An arginine stands at the end of a helix in the target, an XRE family transcriptional regulator from Bacillota. Its side chain offers two kinds of chemistry, a nonpolar stalk and a positively charged tip. The binder is a 65-residue miniprotein with two helices.

Target sequence: MQESSLALKIKALRRMRNWTQAELATQAHISRSYVSELERGTREPTVGIIKNIADALEAPIDVFFDNVRTLNSEVIIPMLPPEIRAFIAQPESLEYIRIALKAKNLCINKVILSDIVDAIGKGKQK

Starting binder: MSREELRFARNVAILLYIELEMELERLERDPDGDSEEGRRRAAELRAMLAFIKRQFKILNALLRQ

Modelled complex:
Amino acid sequence: MQESSLALKIKALRRMRNWTQAELATQAHISRSYVSELERGTREPTVGIIKNIADALEAPIDVFFDNVRTLNSEVIIPMLPPEIRAFIAQPESLEYIRIALKAKNLCINKVILSDIVDAIGKGKQK
Amino acid sequence: MSREELRFARNVAILLYIELEMELERLERDPDGDSEEGRRRAAELRAMLAFIKRQFKILNALLRQ
């Protein structure tokens, strides 16, 4: 089985709170061995167990599902730097965003892409 | 800052922490992660994770008041 993103998310959030597996187990009302199995990806929890874990960690349950809606505008936009927020409010920003999505979908390395953009910008300084 | 804004900030901190922790896990599994560049990146990730963890604790404290 592939390494589970759910397992990594549970472990990350537990560590974010500085909890041991035993402490998570107590708060989520499951055994310590069950937490260990979840974090290794050797056991698949029911939605009810995922809810108990989310409640214990005080995290939105959506975090545990592969759902891009968890990263929607209401969550991300307030955390953006002010200059980025100003840019996305401009009408032309959508075309630049579409280009960025294309680069992501083509798996273009973002560091290399940034260097290329910088080089193009320097060539246009006149 | 409203309680809704605090919840959104906390949720962003959670999402960023998860993304960076997963990147660190991938880097540590990669044999090339023992390179000087790989070790430098891992140190950067650990510093960012520590900072986000501190912000998360502050946001949770504000939400409990």

All structures and outcomes here are computed predictions, and none is a laboratory measurement. Each variant carries mutations in the binder and is compared with the baseline, the best design up to that point. The first baseline is the starting binder, which has no reliably predicted placement on the target.

## Variant 1: K57D

Incorporating K57D is predicted to leave affinity about the same. The mutation reverses a charge on the binder's second helix, but neither version settles into a dependable pose, so there are no contacts to compare. The baseline stands.

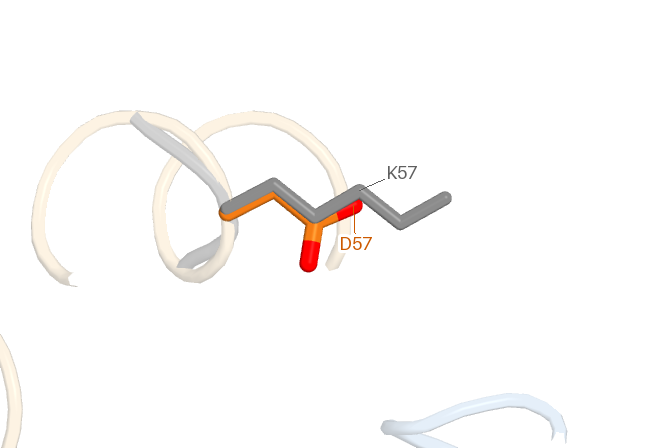
K57D, with the old side chain gray and the new one orange; target residues, blue in these close-ups, are too distant to appear here. Dashes in these pictures mark polar contacts in a single prediction; a bond that most other predictions lack is treated as absent in the text.

## Variant 2: L15F

Following L15F, the binder is expected to bind more strongly. A defined pose emerges, with F15 on the first helix resting against the target's P60, V63, L71 and M79. The broad aromatic ring probably covers this nonpolar patch better than leucine can. L15F enters the baseline.

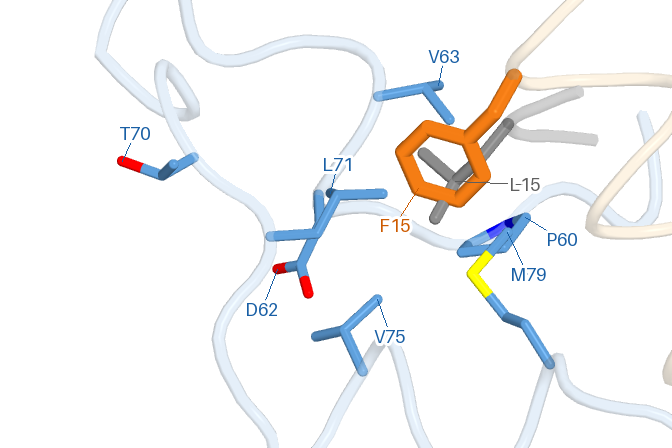
L15F among target residues including P60, V63, L71 and M79.

## Variant 3: R10N and N60L

The modelled interaction of the R10N, N60L variant loses strength against the baseline, and its pose becomes uncertain. Binder R10 forms a salt bridge with target E58, despite lying near the like-charged target R17, while binder N60 only grazes R17. Removing the bridge is a plausible cause, though leucine may also suit these charged surroundings poorly. Neither mutation is kept.

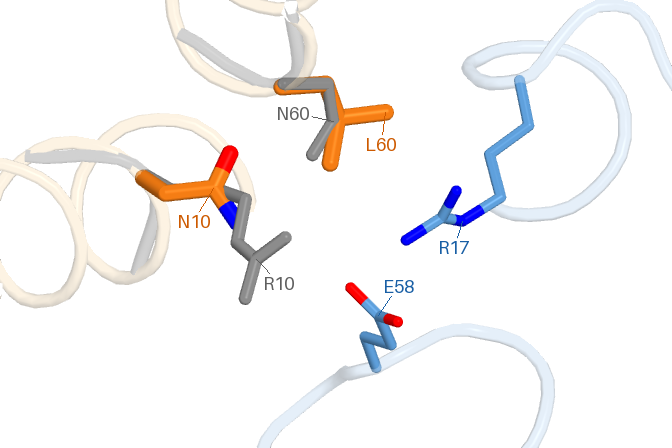
R10N and N60L, laid onto the earlier pose beside target R17 and E58.

## Variant 4: E25H

Incorporating E25H boosts predicted affinity. This first-helix position lies against target L8 both before and after, so the list of partners does not explain the gain. A largely neutral ring may be a better neighbor for leucine than a carboxylate is. E25H is carried forward.

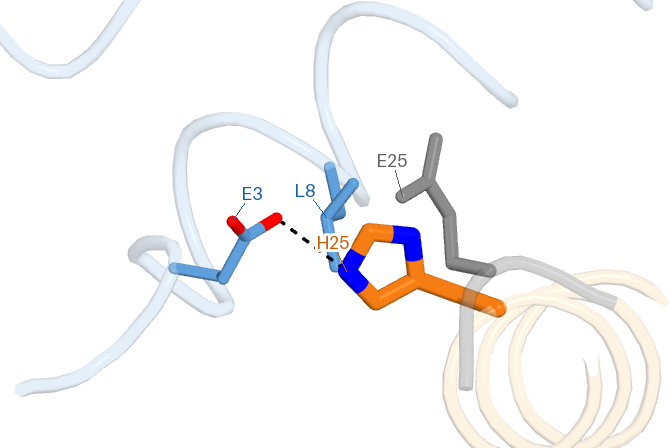
E25H near target E3 and L8.

## Variant 5: K57I and N60D

With K57I and N60D, the binder is computed to bind more strongly. The pose shifts, and binder I57 brushes the target's M16 and N18 as lightly as the lysine does. Binder D60 turns a glancing contact with target R17 into a salt bridge, although it also sits near the negative target E58. The bridge is an attractive explanation, but the mutations are not tested apart. Both join the baseline.

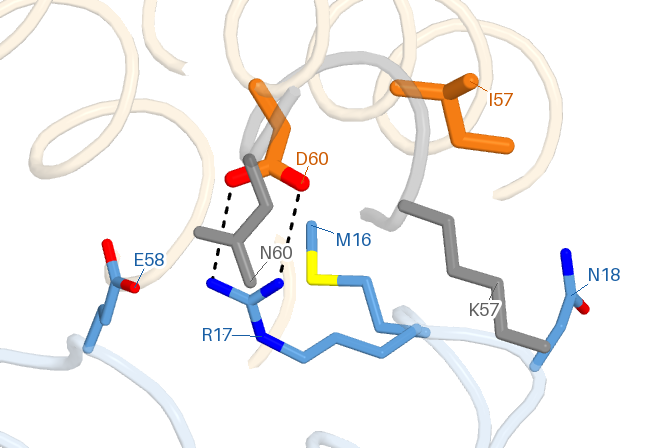
K57I and N60D with target M16, R17, N18 and E58.

## Variant 6: E44Q

The E44Q variant roughly keeps the baseline's predicted strength. The pose moves, but neither glutamate nor glutamine at this second-helix position has a lasting contact with the target, which may be why the charge matters so little. E44 stays.

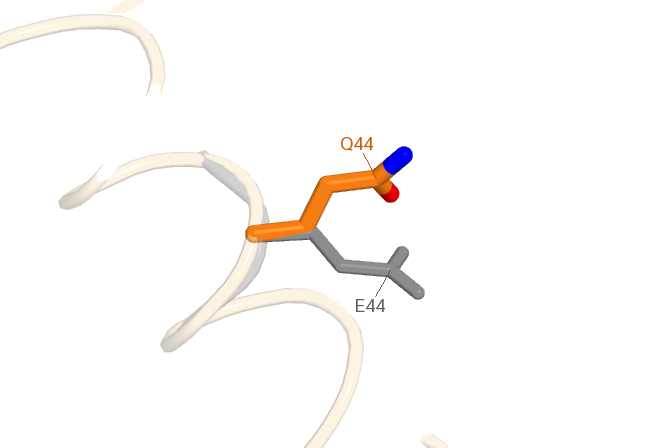
E44Q, with no target residue near enough to be drawn.

## Variant 7: F56D

Incorporating F56D is expected to reduce affinity. Binder F56 lies across the target's M16 and R17. Aspartate still touches M16 and forms a salt bridge with R17, but in the shifted pose binder D60 loses its own bridge to that arginine. Binder M22 gains contact with target K9, and binder R64 leaves R17's vicinity. The variant seems to trade one bridge for another while sacrificing an aromatic surface. F56 remains.

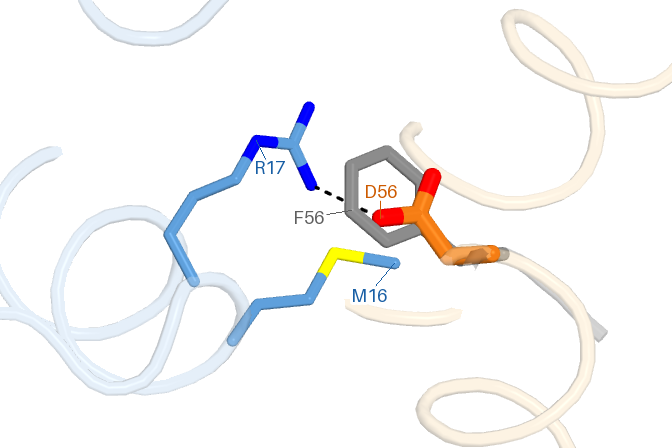
F56D beside target M16 and R17.

## Variant 8: R10F

After R10F, the binder is predicted to bind more weakly. The pose shifts, and the ring leans on target E58 without replacing the arginine's salt bridge. The repulsion from target R17 disappears too, so pairing with E58 appears to be worth more than that repulsion costs. R10 is retained.

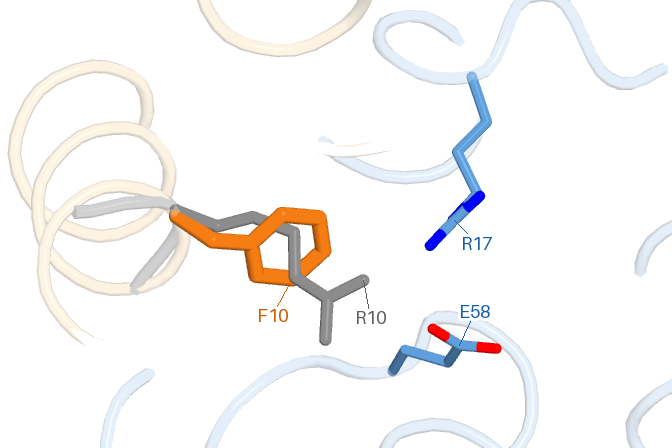
R10F next to target R17 and E58.

## Variant 9: A13Q and K53Q

The modelled interaction of the A13Q, K53Q variant gains strength over the baseline. Binder position 13 only skims target M16 in either form. Binder Q53 preserves the lysine's packing on M16 and its hydrogen bonds to target N18 and the backbone of target R15. In a shifted pose it also bonds to the M16 backbone. An amide may suit the exposed carbonyls at this helix end, though the gain belongs to the pair, and both are adopted.

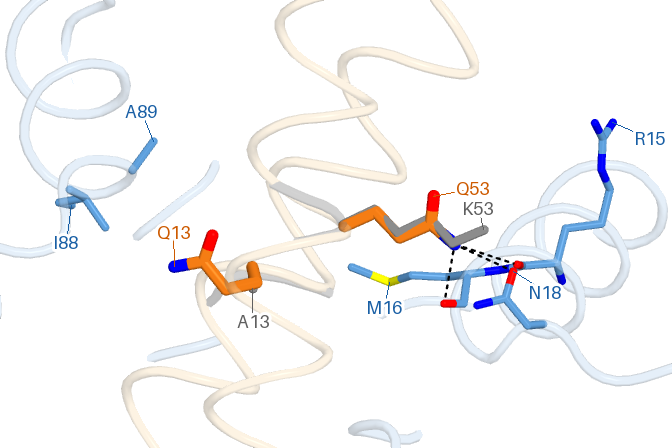
A13Q and K53Q with target residues including R15, M16 and N18.

## Variant 10: I14M and D60A

Introducing I14M and D60A lowers predicted affinity. Binder I14 fits against the target's L13, A59 and P60, whereas methionine misses P60. Binder A60 has no persistent target contact, giving up the salt bridge to R17 along with the repulsion from E58. Either loss could be responsible, and the baseline is unchanged.

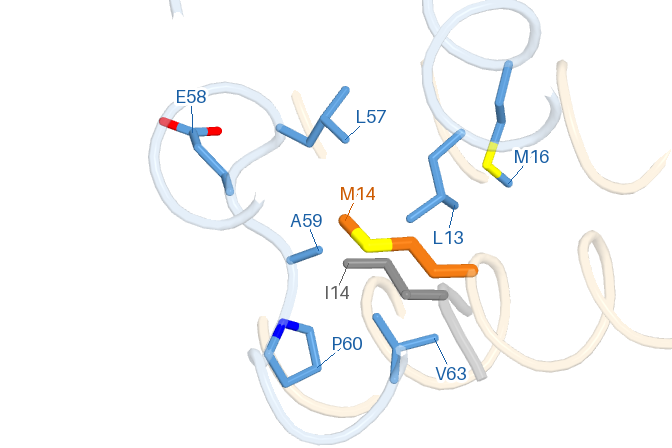
I14M among target residues including L13, A59 and P60.

## Variant 11: Y17T and E19F

Following Y17T and E19F, binding is computed to be weaker. Binder Y17 spans the target's A12 and M16, but the shorter threonine reaches only M16. Binder position 19 makes no steady contact with either side chain. Reduced coverage of the target helix is a likely cause, though this pair cannot establish it. Both mutations are dropped.

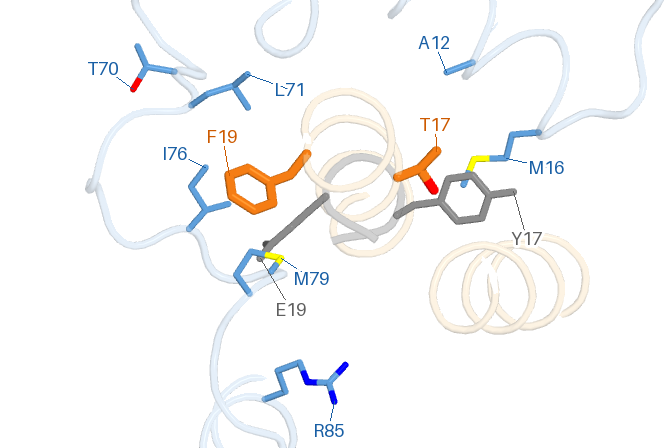
Y17T and E19F with target residues including A12, M16, L71 and M79.

## Variant 12: I18M and Q55F

The I18M, Q55F variant loses predicted strength relative to the baseline. Binder I18 nestles among the target's K9, L13 and V63. Methionine keeps these partners and adds A12, but binder I14 loses touch with target L13. Binder position 55 stays clear of the target throughout. The longer chain at 18 may disturb its neighbor, although Q55F could also contribute. Neither is kept.

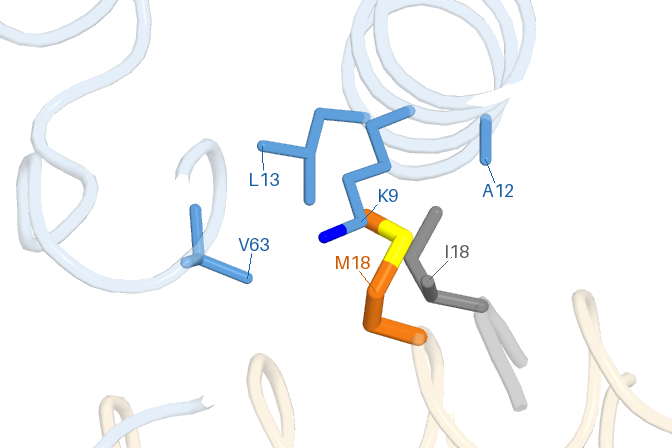
I18M against target K9, A12, L13 and V63.

## Variant 13: E5Y and I18Y

Incorporating E5Y and I18Y is predicted to reduce affinity sharply. The binder no longer has a trustworthy pose. Binder E5 has no stable target contact to lose, so suspicion falls on position 18, where tyrosine may be too bulky for the space among the target's K9, L13 and V63. The baseline holds.

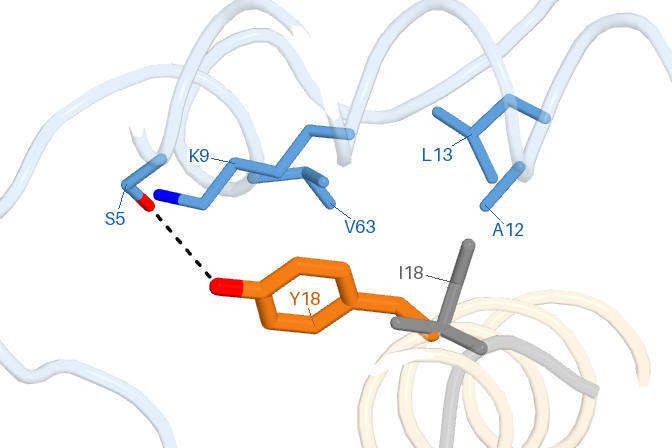
I18Y with target S5, K9, A12, L13 and V63.

## Variant 14: I18L

With I18L, the binder is expected to bind about as strongly as before. Leucine matches isoleucine in size and meets the same target residues, K9, L13 and V63. Binder I14 and F15 slip off target P60, and binder M22 off target L8, at no evident net cost. The baseline keeps I18.

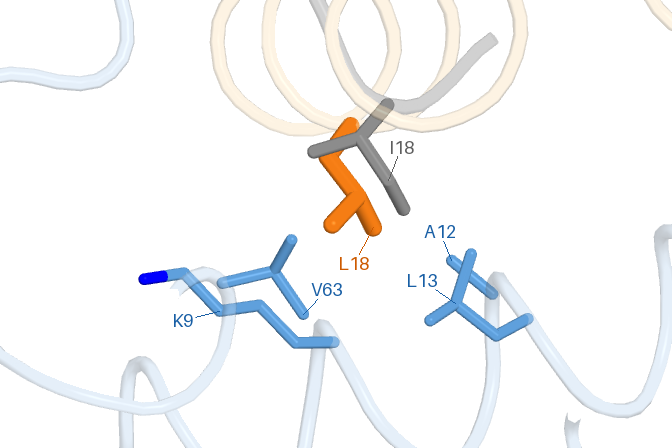
I18L beside target K9, A12, L13 and V63.

## Variant 15: I18L and R64H

The computed interaction of the I18L, R64H variant is stronger than the baseline's. Binder L18 again keeps isoleucine's partners, while binder I14 loses target P60. At the end of the second helix, binder R64 sits near the like-charged target R17, whereas H64 hydrogen-bonds to target E58. Since I18L alone is about neutral, the gain probably comes from exchanging that repulsion for a hydrogen bond. Both mutations are carried forward.

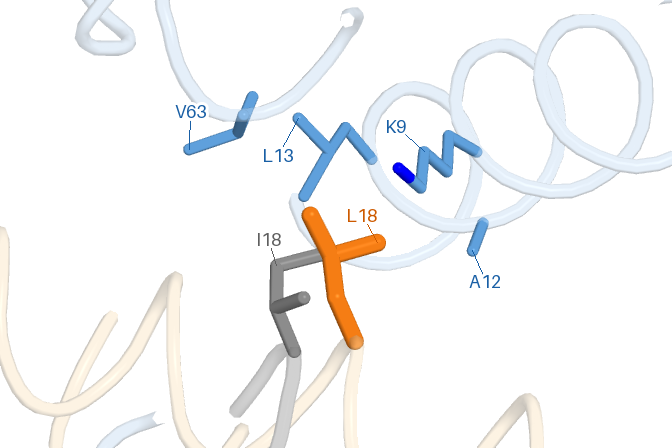
The I18L mutation of this pair, with target K9, A12, L13 and V63.

## Variant 16: Y17N

Incorporating Y17N reduces modelled affinity. Like threonine earlier, asparagine at binder position 17 holds on to target M16 but loses target A12. This time the mutation stands alone, supporting the inference that a small polar side chain covers this surface less well than a ring. Y17 stays.

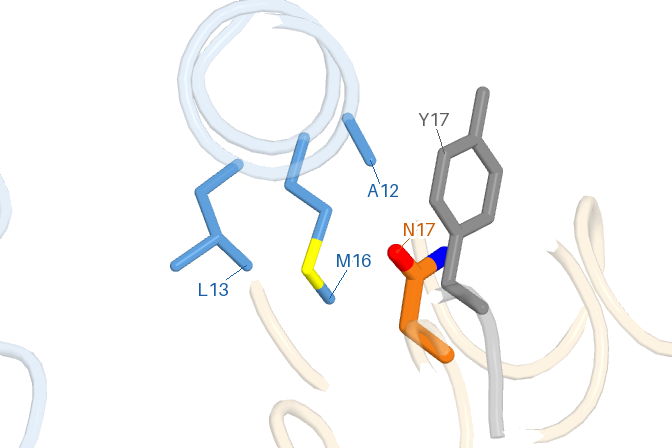
Y17N near target A12, L13 and M16.

## Variant 17: L18K

Following L18K, the binder is predicted to bind far more weakly. It adopts a different pose, in which K18 has no consistent target partner. The original site would put a positive charge against the target's nonpolar L13 and V63 and beside its K9, which probably makes that arrangement too costly. L18 remains.

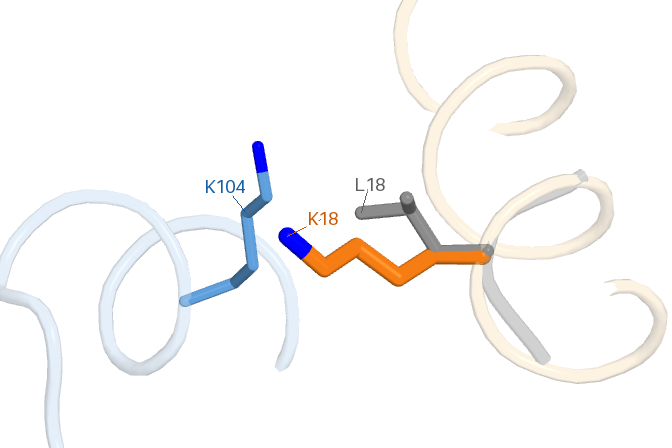
L18K in the new pose, with target K104 drawn.

## What the target asks of a binder

The best design is variant 15, which combines A13Q, L15F, I18L, E25H, K53Q, K57I, N60D and R64H. It has a confidently modelled interface and is predicted to bind far better than the start.

Final binder: MSREELRFARNVQIFLYLELEMELHRLERDPDGDSEEGRRRAAELRAMLAFIQRQFIILDALLHQ

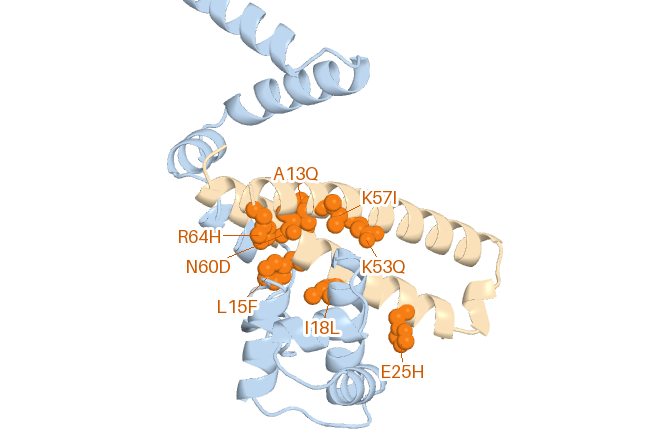
The final complex, with the target pale blue, the binder pale orange and the side chains that differ from the start as orange spheres.

On the binder's first helix, the predictions favor a largely nonpolar face. Position 15 takes an aromatic ring against the target's V63 and L71, and position 17 a large ring across A12 and M16. Position 18 suits leucine or isoleucine among the target's K9, L13 and V63. Binder F8, I14, L16 and M22 extend this packing, and histidine is preferred to glutamate at 25, beside target L8.

Around the target's R17 and E58, the predictions favor complementary polar groups: arginine at binder position 10 and histidine at 64 for E58, and aspartate at 60 for R17. Binder F56 supplies a ring over the target's M16 and R17, while Q53 bonds to the end of the target helix. The support for D60 and Q53 comes only from paired mutations.

The predictions disfavor lysine and probably bulky rings at binder position 18, small polar residues at 17, aspartate in place of the ring at 56, and loss of the positive charge at 10. An added salt bridge or packing contact is not expected to help reliably when a neighboring residue loses its own.